User: The target is an ABM domain-containing protein from Acetobacteraceae.

Target sequence: MAGELTVIAEFETTPATYEKFLEACAYDSERSVADESGCHSFTVLSPETEADTVILVEVYTDRAAFEEHLKTPHFGVFAKAVKDLEIKERSVRFLKKRAP

Starting minibinder sequence: SNVIGDDEIIDDVTVTFMFRFEDDNGNPEWVTISKDFKRVTNKEIRKEMRALAKELGKDPKYRGKLLDAFATYMLPDKDGKTYHLYPVEVPDIN

Advisor: All structures and binding effects here are inferred by computation rather than measured.

User: Is the T32P variant, altered in the binder's second strand, predicted to bind more strongly?

Advisor: The start has no reliably modelled binding position, so T32's contacts are unknown. The candidate's predicted binding is comparable, and its placement is also uncertain. The start remains the incumbent, the best design so far.

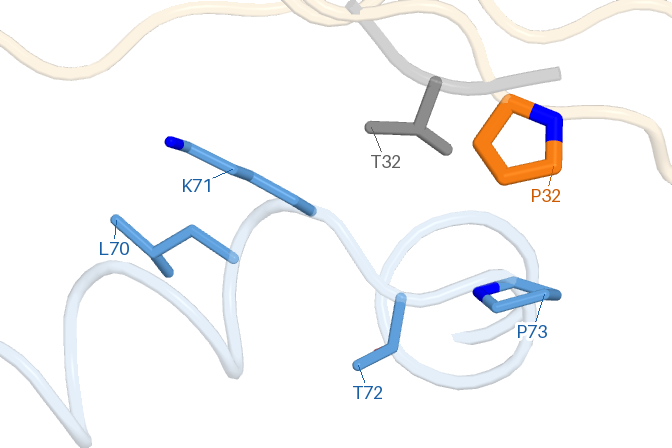
T32P near target L70, K71, T72 and P73, with the old side chain gray, the new one orange and target residues blue. Throughout, dashed lines are the polar contacts of just the one model drawn; the discussion ignores those that don't recur across predictions.

User: Tell me if W30Y in strand 2 with Y83S in strand 4 compromises binding.

Advisor: Neither old residue has assignable contacts. The pair greatly strengthens predicted binding and becomes the incumbent. Y30 rests against target V77, and S83 forms a backbone-to-backbone hydrogen bond with target V92. Smaller side chains may let the sheet settle against the target, but neither mutation can be credited alone.

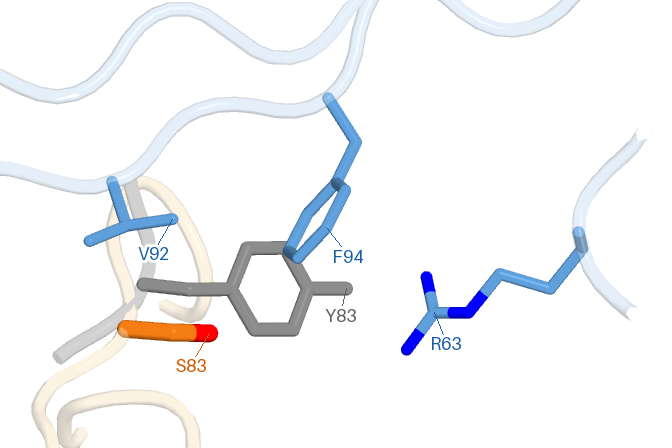
Y83S near target R63, V92 and F94.

User: Binder D68, in strand 3, grazes target K80, while the binder's loop residue K78 has no lasting contact. Does D68E with K78E improve or worsen binding?

Advisor: It worsens predicted binding, so the incumbent stays. E68 forms a salt bridge with target K80 but approaches the negative D84. Repulsion may offset that bridge, or K78E may be responsible.

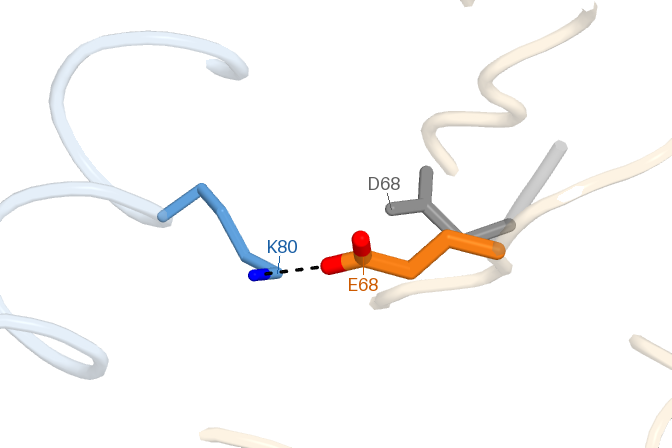
D68E near target K80.

User: In strand 1, M18 contacts target G76 and V77. In strand 4, L85 contacts target F75 and E89, with a backbone hydrogen bond to E89. Does M18V with L85V leave binding intact?

Advisor: No, predicted binding is severely impaired, and the pair is dropped. The candidate cannot be placed reliably. The shorter valines may fail to reach the target.

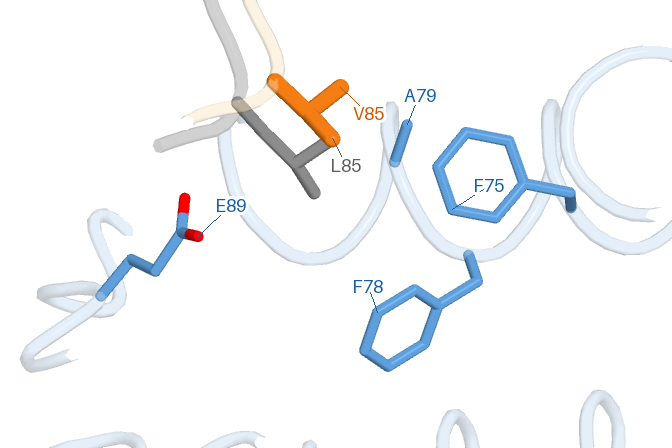
L85V near target F75, F78, A79 and E89.

User: How would S83W with L85H, at the strand 4 positions bonded to target V92 and E89, change the interaction?

Advisor: It is predicted to weaken it greatly, leaving no dependable arrangement. Tryptophan may crowd the backbone pairing, or polar histidine may suit target F75 poorly. The incumbent stands.

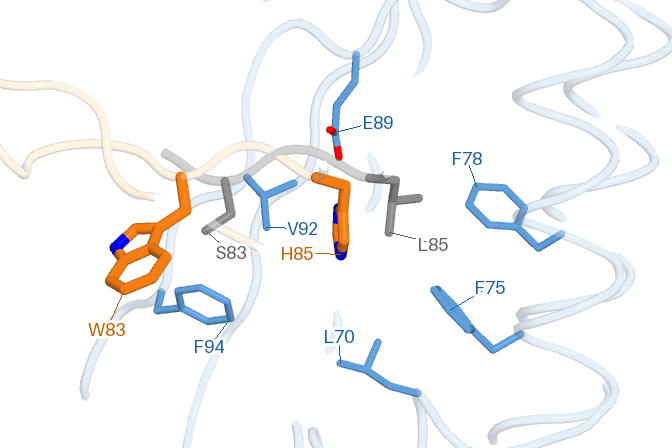
S83W and L85H near target F75, E89, V92 and F94.

User: Binder N2, in a loop, brushes target E89, and F70 in strand 3 lies against target A79, K80 and K83. Is N2Y with F70S predicted to bind more strongly?

Advisor: No, it is predicted to bind far more weakly and is discarded. Its contacts are unresolved. Losing the ring against the target helix is a plausible cause, though N2Y may contribute.

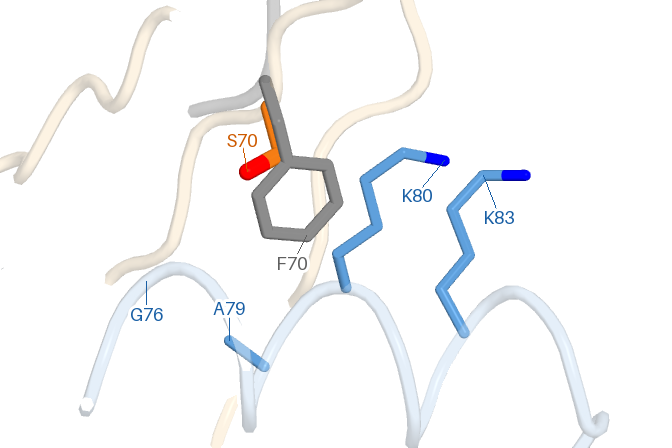
F70S near target G76, A79, K80 and K83.

User: Tell me if F70D alone, replacing that same helix-facing ring, compromises binding.

Advisor: Yes, modelled binding is badly compromised, with no settled placement, so F70 stays. Despite the nearby target lysines, this spot seems to need nonpolar bulk more than negative charge.

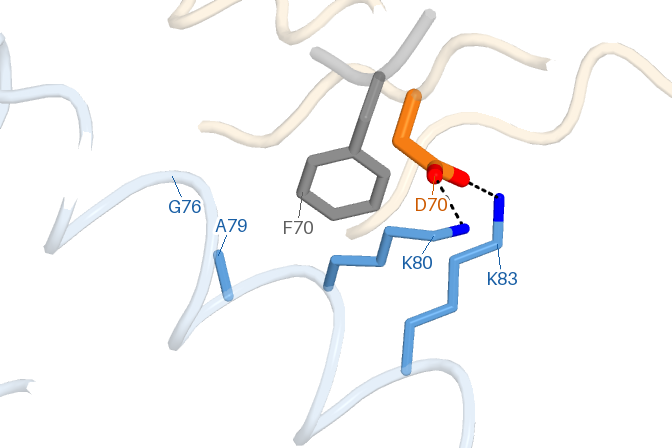
F70D near target G76, A79, K80 and K83.

User: Can you tell me whether F70L with L85A, changing the residues against target A79 and F75 respectively, improves or worsens binding?

Advisor: It sharply worsens predicted binding, and the incumbent holds. No trustworthy complex emerges. Both replacements are nonpolar but smaller, suggesting that size or shape matters at one or both positions.

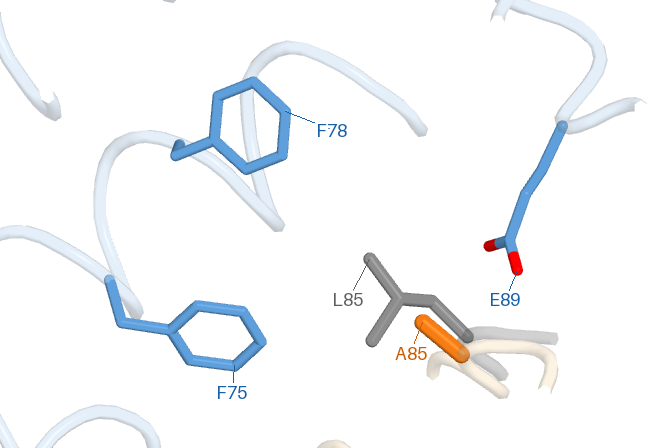
L85A near target F75, F78 and E89.

User: S34, in strand 2, sits against target K71. Does S34T leave binding intact?

Advisor: No, it greatly impairs computed binding, so serine stays. Threonine's extra methyl might crowd a close fit, but there are no reliable contacts to explain so large a loss.

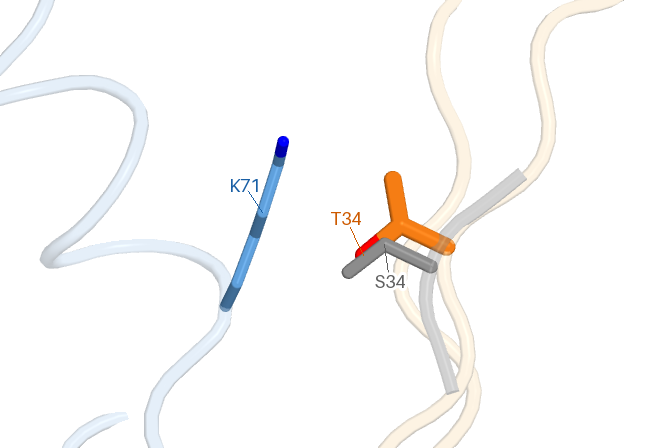
S34T near target K71.

User: How would M18F, where methionine meets target G76 and V77, change the interaction?

Advisor: It is expected to strengthen it greatly, and this candidate becomes the incumbent. F18 lies against target F75 and G76. Glycine leaves the helix backbone exposed, which probably suits a flat ring. Neighbors shift too: binder T32 gains a hydrogen bond to target K71's backbone, binder T16 loses one to target L70's, and binder F70 trades target K83 for G76.

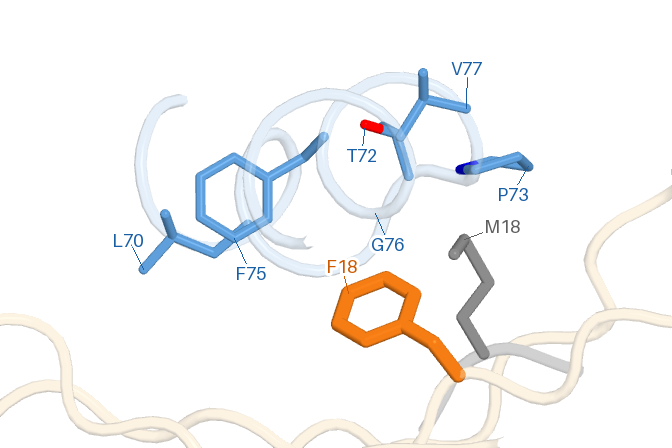
M18F near target F75, G76 and V77.

User: The binder's loop residue T82 hydrogen-bonds to target V92's backbone. Is T82M predicted to bind more strongly?

Advisor: No, its predicted binding is weaker, so T82 remains. Methionine touches target S91 and R93, and binder M74 reaches target F94, but these contacts apparently do not repay the lost hydrogen bond.

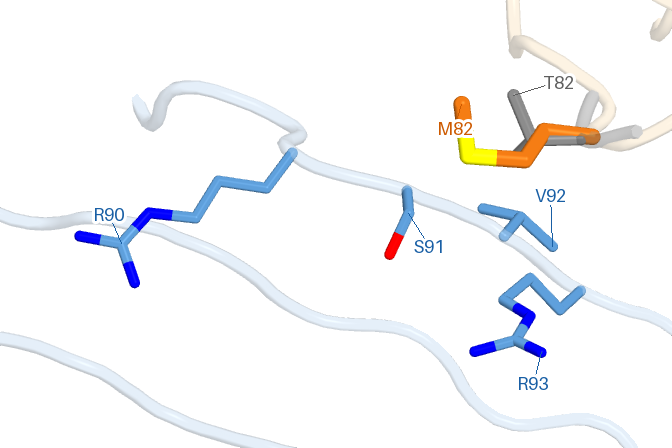
T82M near target R90, S91, V92 and R93.

User: Binder T32 now touches target P73 and bonds to K71's backbone. Tell me if T32P compromises binding in this incumbent.

Advisor: It doesn't; it strengthens predicted binding and is carried forward. Proline gives up the hydrogen bond but stays against P73, perhaps fitting more snugly or stiffening the strand. Its earlier neutral result suggests that it needs an established interface to help.

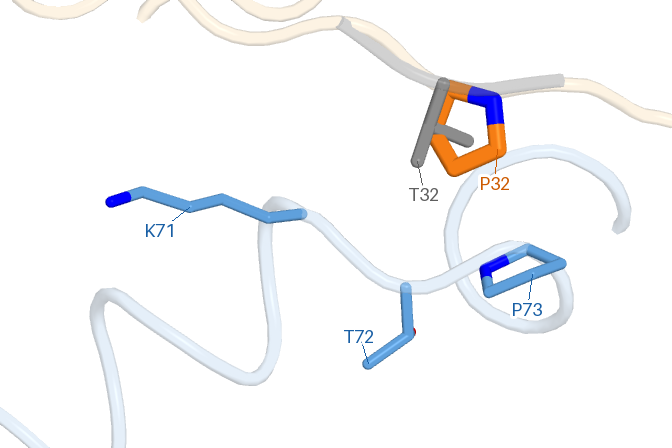
T32P near target K71, T72 and P73.

User: In strand 4, H84 skims target E89, while L85 touches target F75 and bonds to E89. Does H84K with L85Y improve or worsen binding?

Advisor: It worsens modelled binding, and neither is kept. K84 meets E89, and Y85 retains the backbone bond while touching target L70, F75, E89 and V92. The broader contact doesn't explain the loss, though burying tyrosine's hydroxyl could be costly.

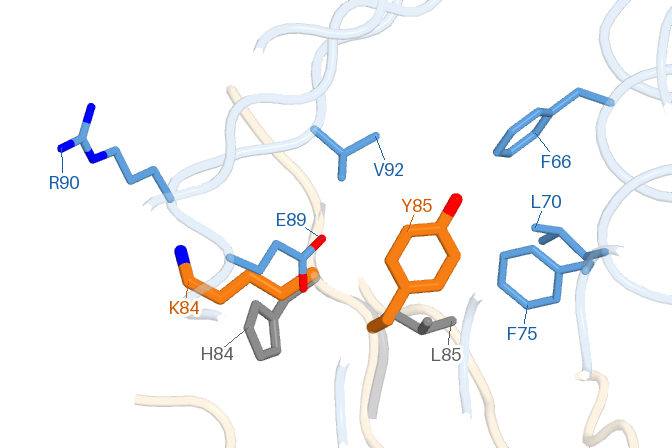
H84K and L85Y near target L70, F75, E89 and V92.

User: R20, in strand 1, sits near the likewise positive target K80, and P87, in strand 4, has no persistent contact. Does R20I with P87I leave binding intact?

Advisor: Yes, and it improves predicted binding, giving a new incumbent. I20 leans on K80, I87 meets target V82 and K83, and binder D68 gains a salt bridge to K83 while nearing target D84. Less repulsion around K80 and more nonpolar contact may both help, but the mutations' effects cannot be separated.

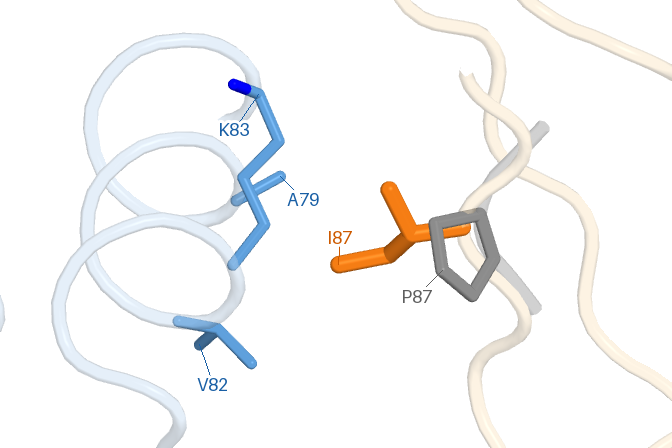
P87I near target A79, V82 and K83.

User: Binder D68 now bridges target K80 and K83, close to D84. How would D68E alone change the interaction?

Advisor: It likely wouldn't change it, according to the prediction, so D68 stays. Glutamate keeps both salt bridges and the acidic neighbor, suggesting that length matters little here, although binder Y30 loses contact with K80.

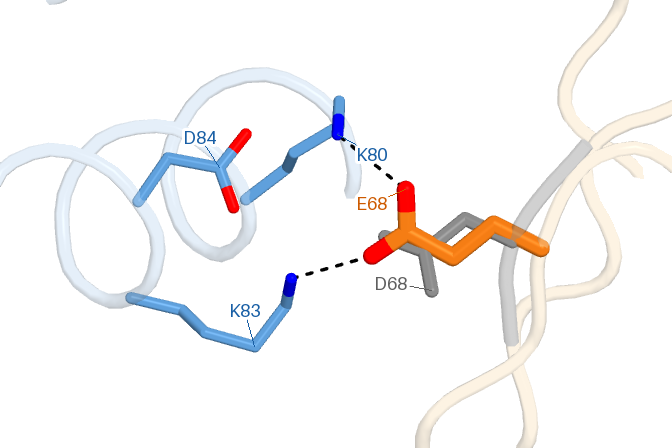
D68E near target K80, K83 and D84.

User: Binder F18 covers target F75 and G76, and binder F70 covers G76, A79, K80 and K83. Is F18I with F70E predicted to bind more strongly?

Advisor: No, predicted binding is far weaker, and the incumbent stays. I18 keeps only G76, while E70 touches A79 and K80 and hydrogen-bonds to K80's backbone. Reduced aromatic coverage of the helix probably hurts, though neither mutation is isolated.

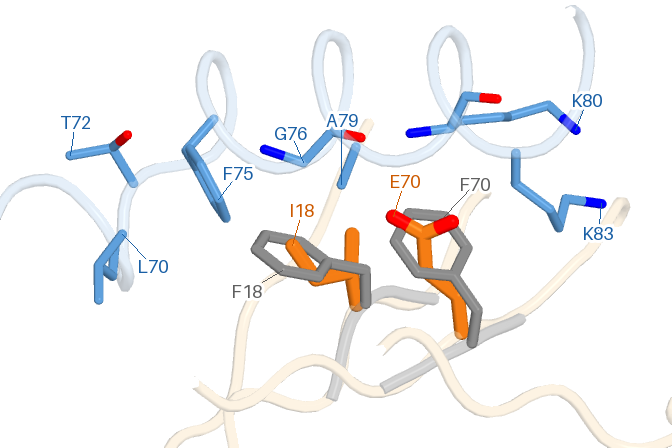
F18I and F70E near target F75, G76, A79, K80 and K83.

User: Which design is best overall, and what does this target want from a binder?

Advisor: The best carries M18F, R20I, W30Y, T32P, Y83S and P87I. It has a confidently modelled interface and is predicted to bind far better than the start.

Final sequence: SNVIGDDEIIDDVTVTFFFIFEDDNGNPEYVPISKDFKRVTNKEIRKEMRALAKELGKDPKYRGKLLDAFATYMLPDKDGKTSHLYIVEVPDIN

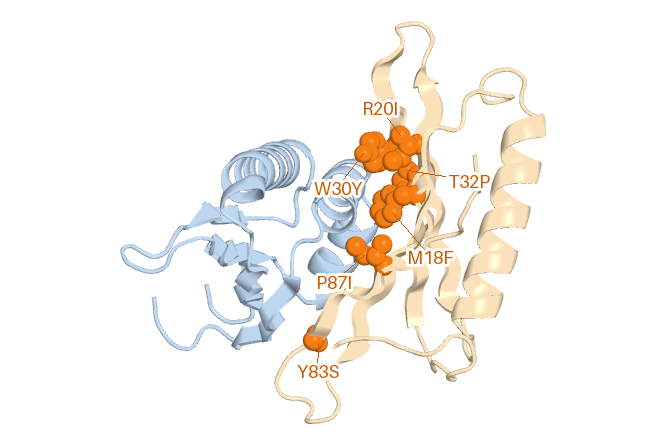
The final complex, with the target pale blue, the binder pale orange and side chains that differ from the start as orange spheres.

The predictions favor a sheet that lays aromatic and nonpolar side chains over the target's helical stretch from P73 to K83. Phenylalanines at binder positions 18 and 70 have the clearest support, alongside proline at 32 and a small serine at 34. Y30, I20 and I87 extend this surface, though each is supported only as part of a pair.

At the sheet's edge, they favor binder S83 and L85, whose backbones bond to target V92 and E89, although the evidence for those side chains also comes from paired mutations. Threonine is preferred to methionine at 82. Either acid at 68 can pair with target K80 and K83.

The predictions disfavor an acid at binder position 70, threonine at 34, and combinations that shrink 18 or 70 or replace L85. Extra contacts alone do not ensure stronger predicted binding.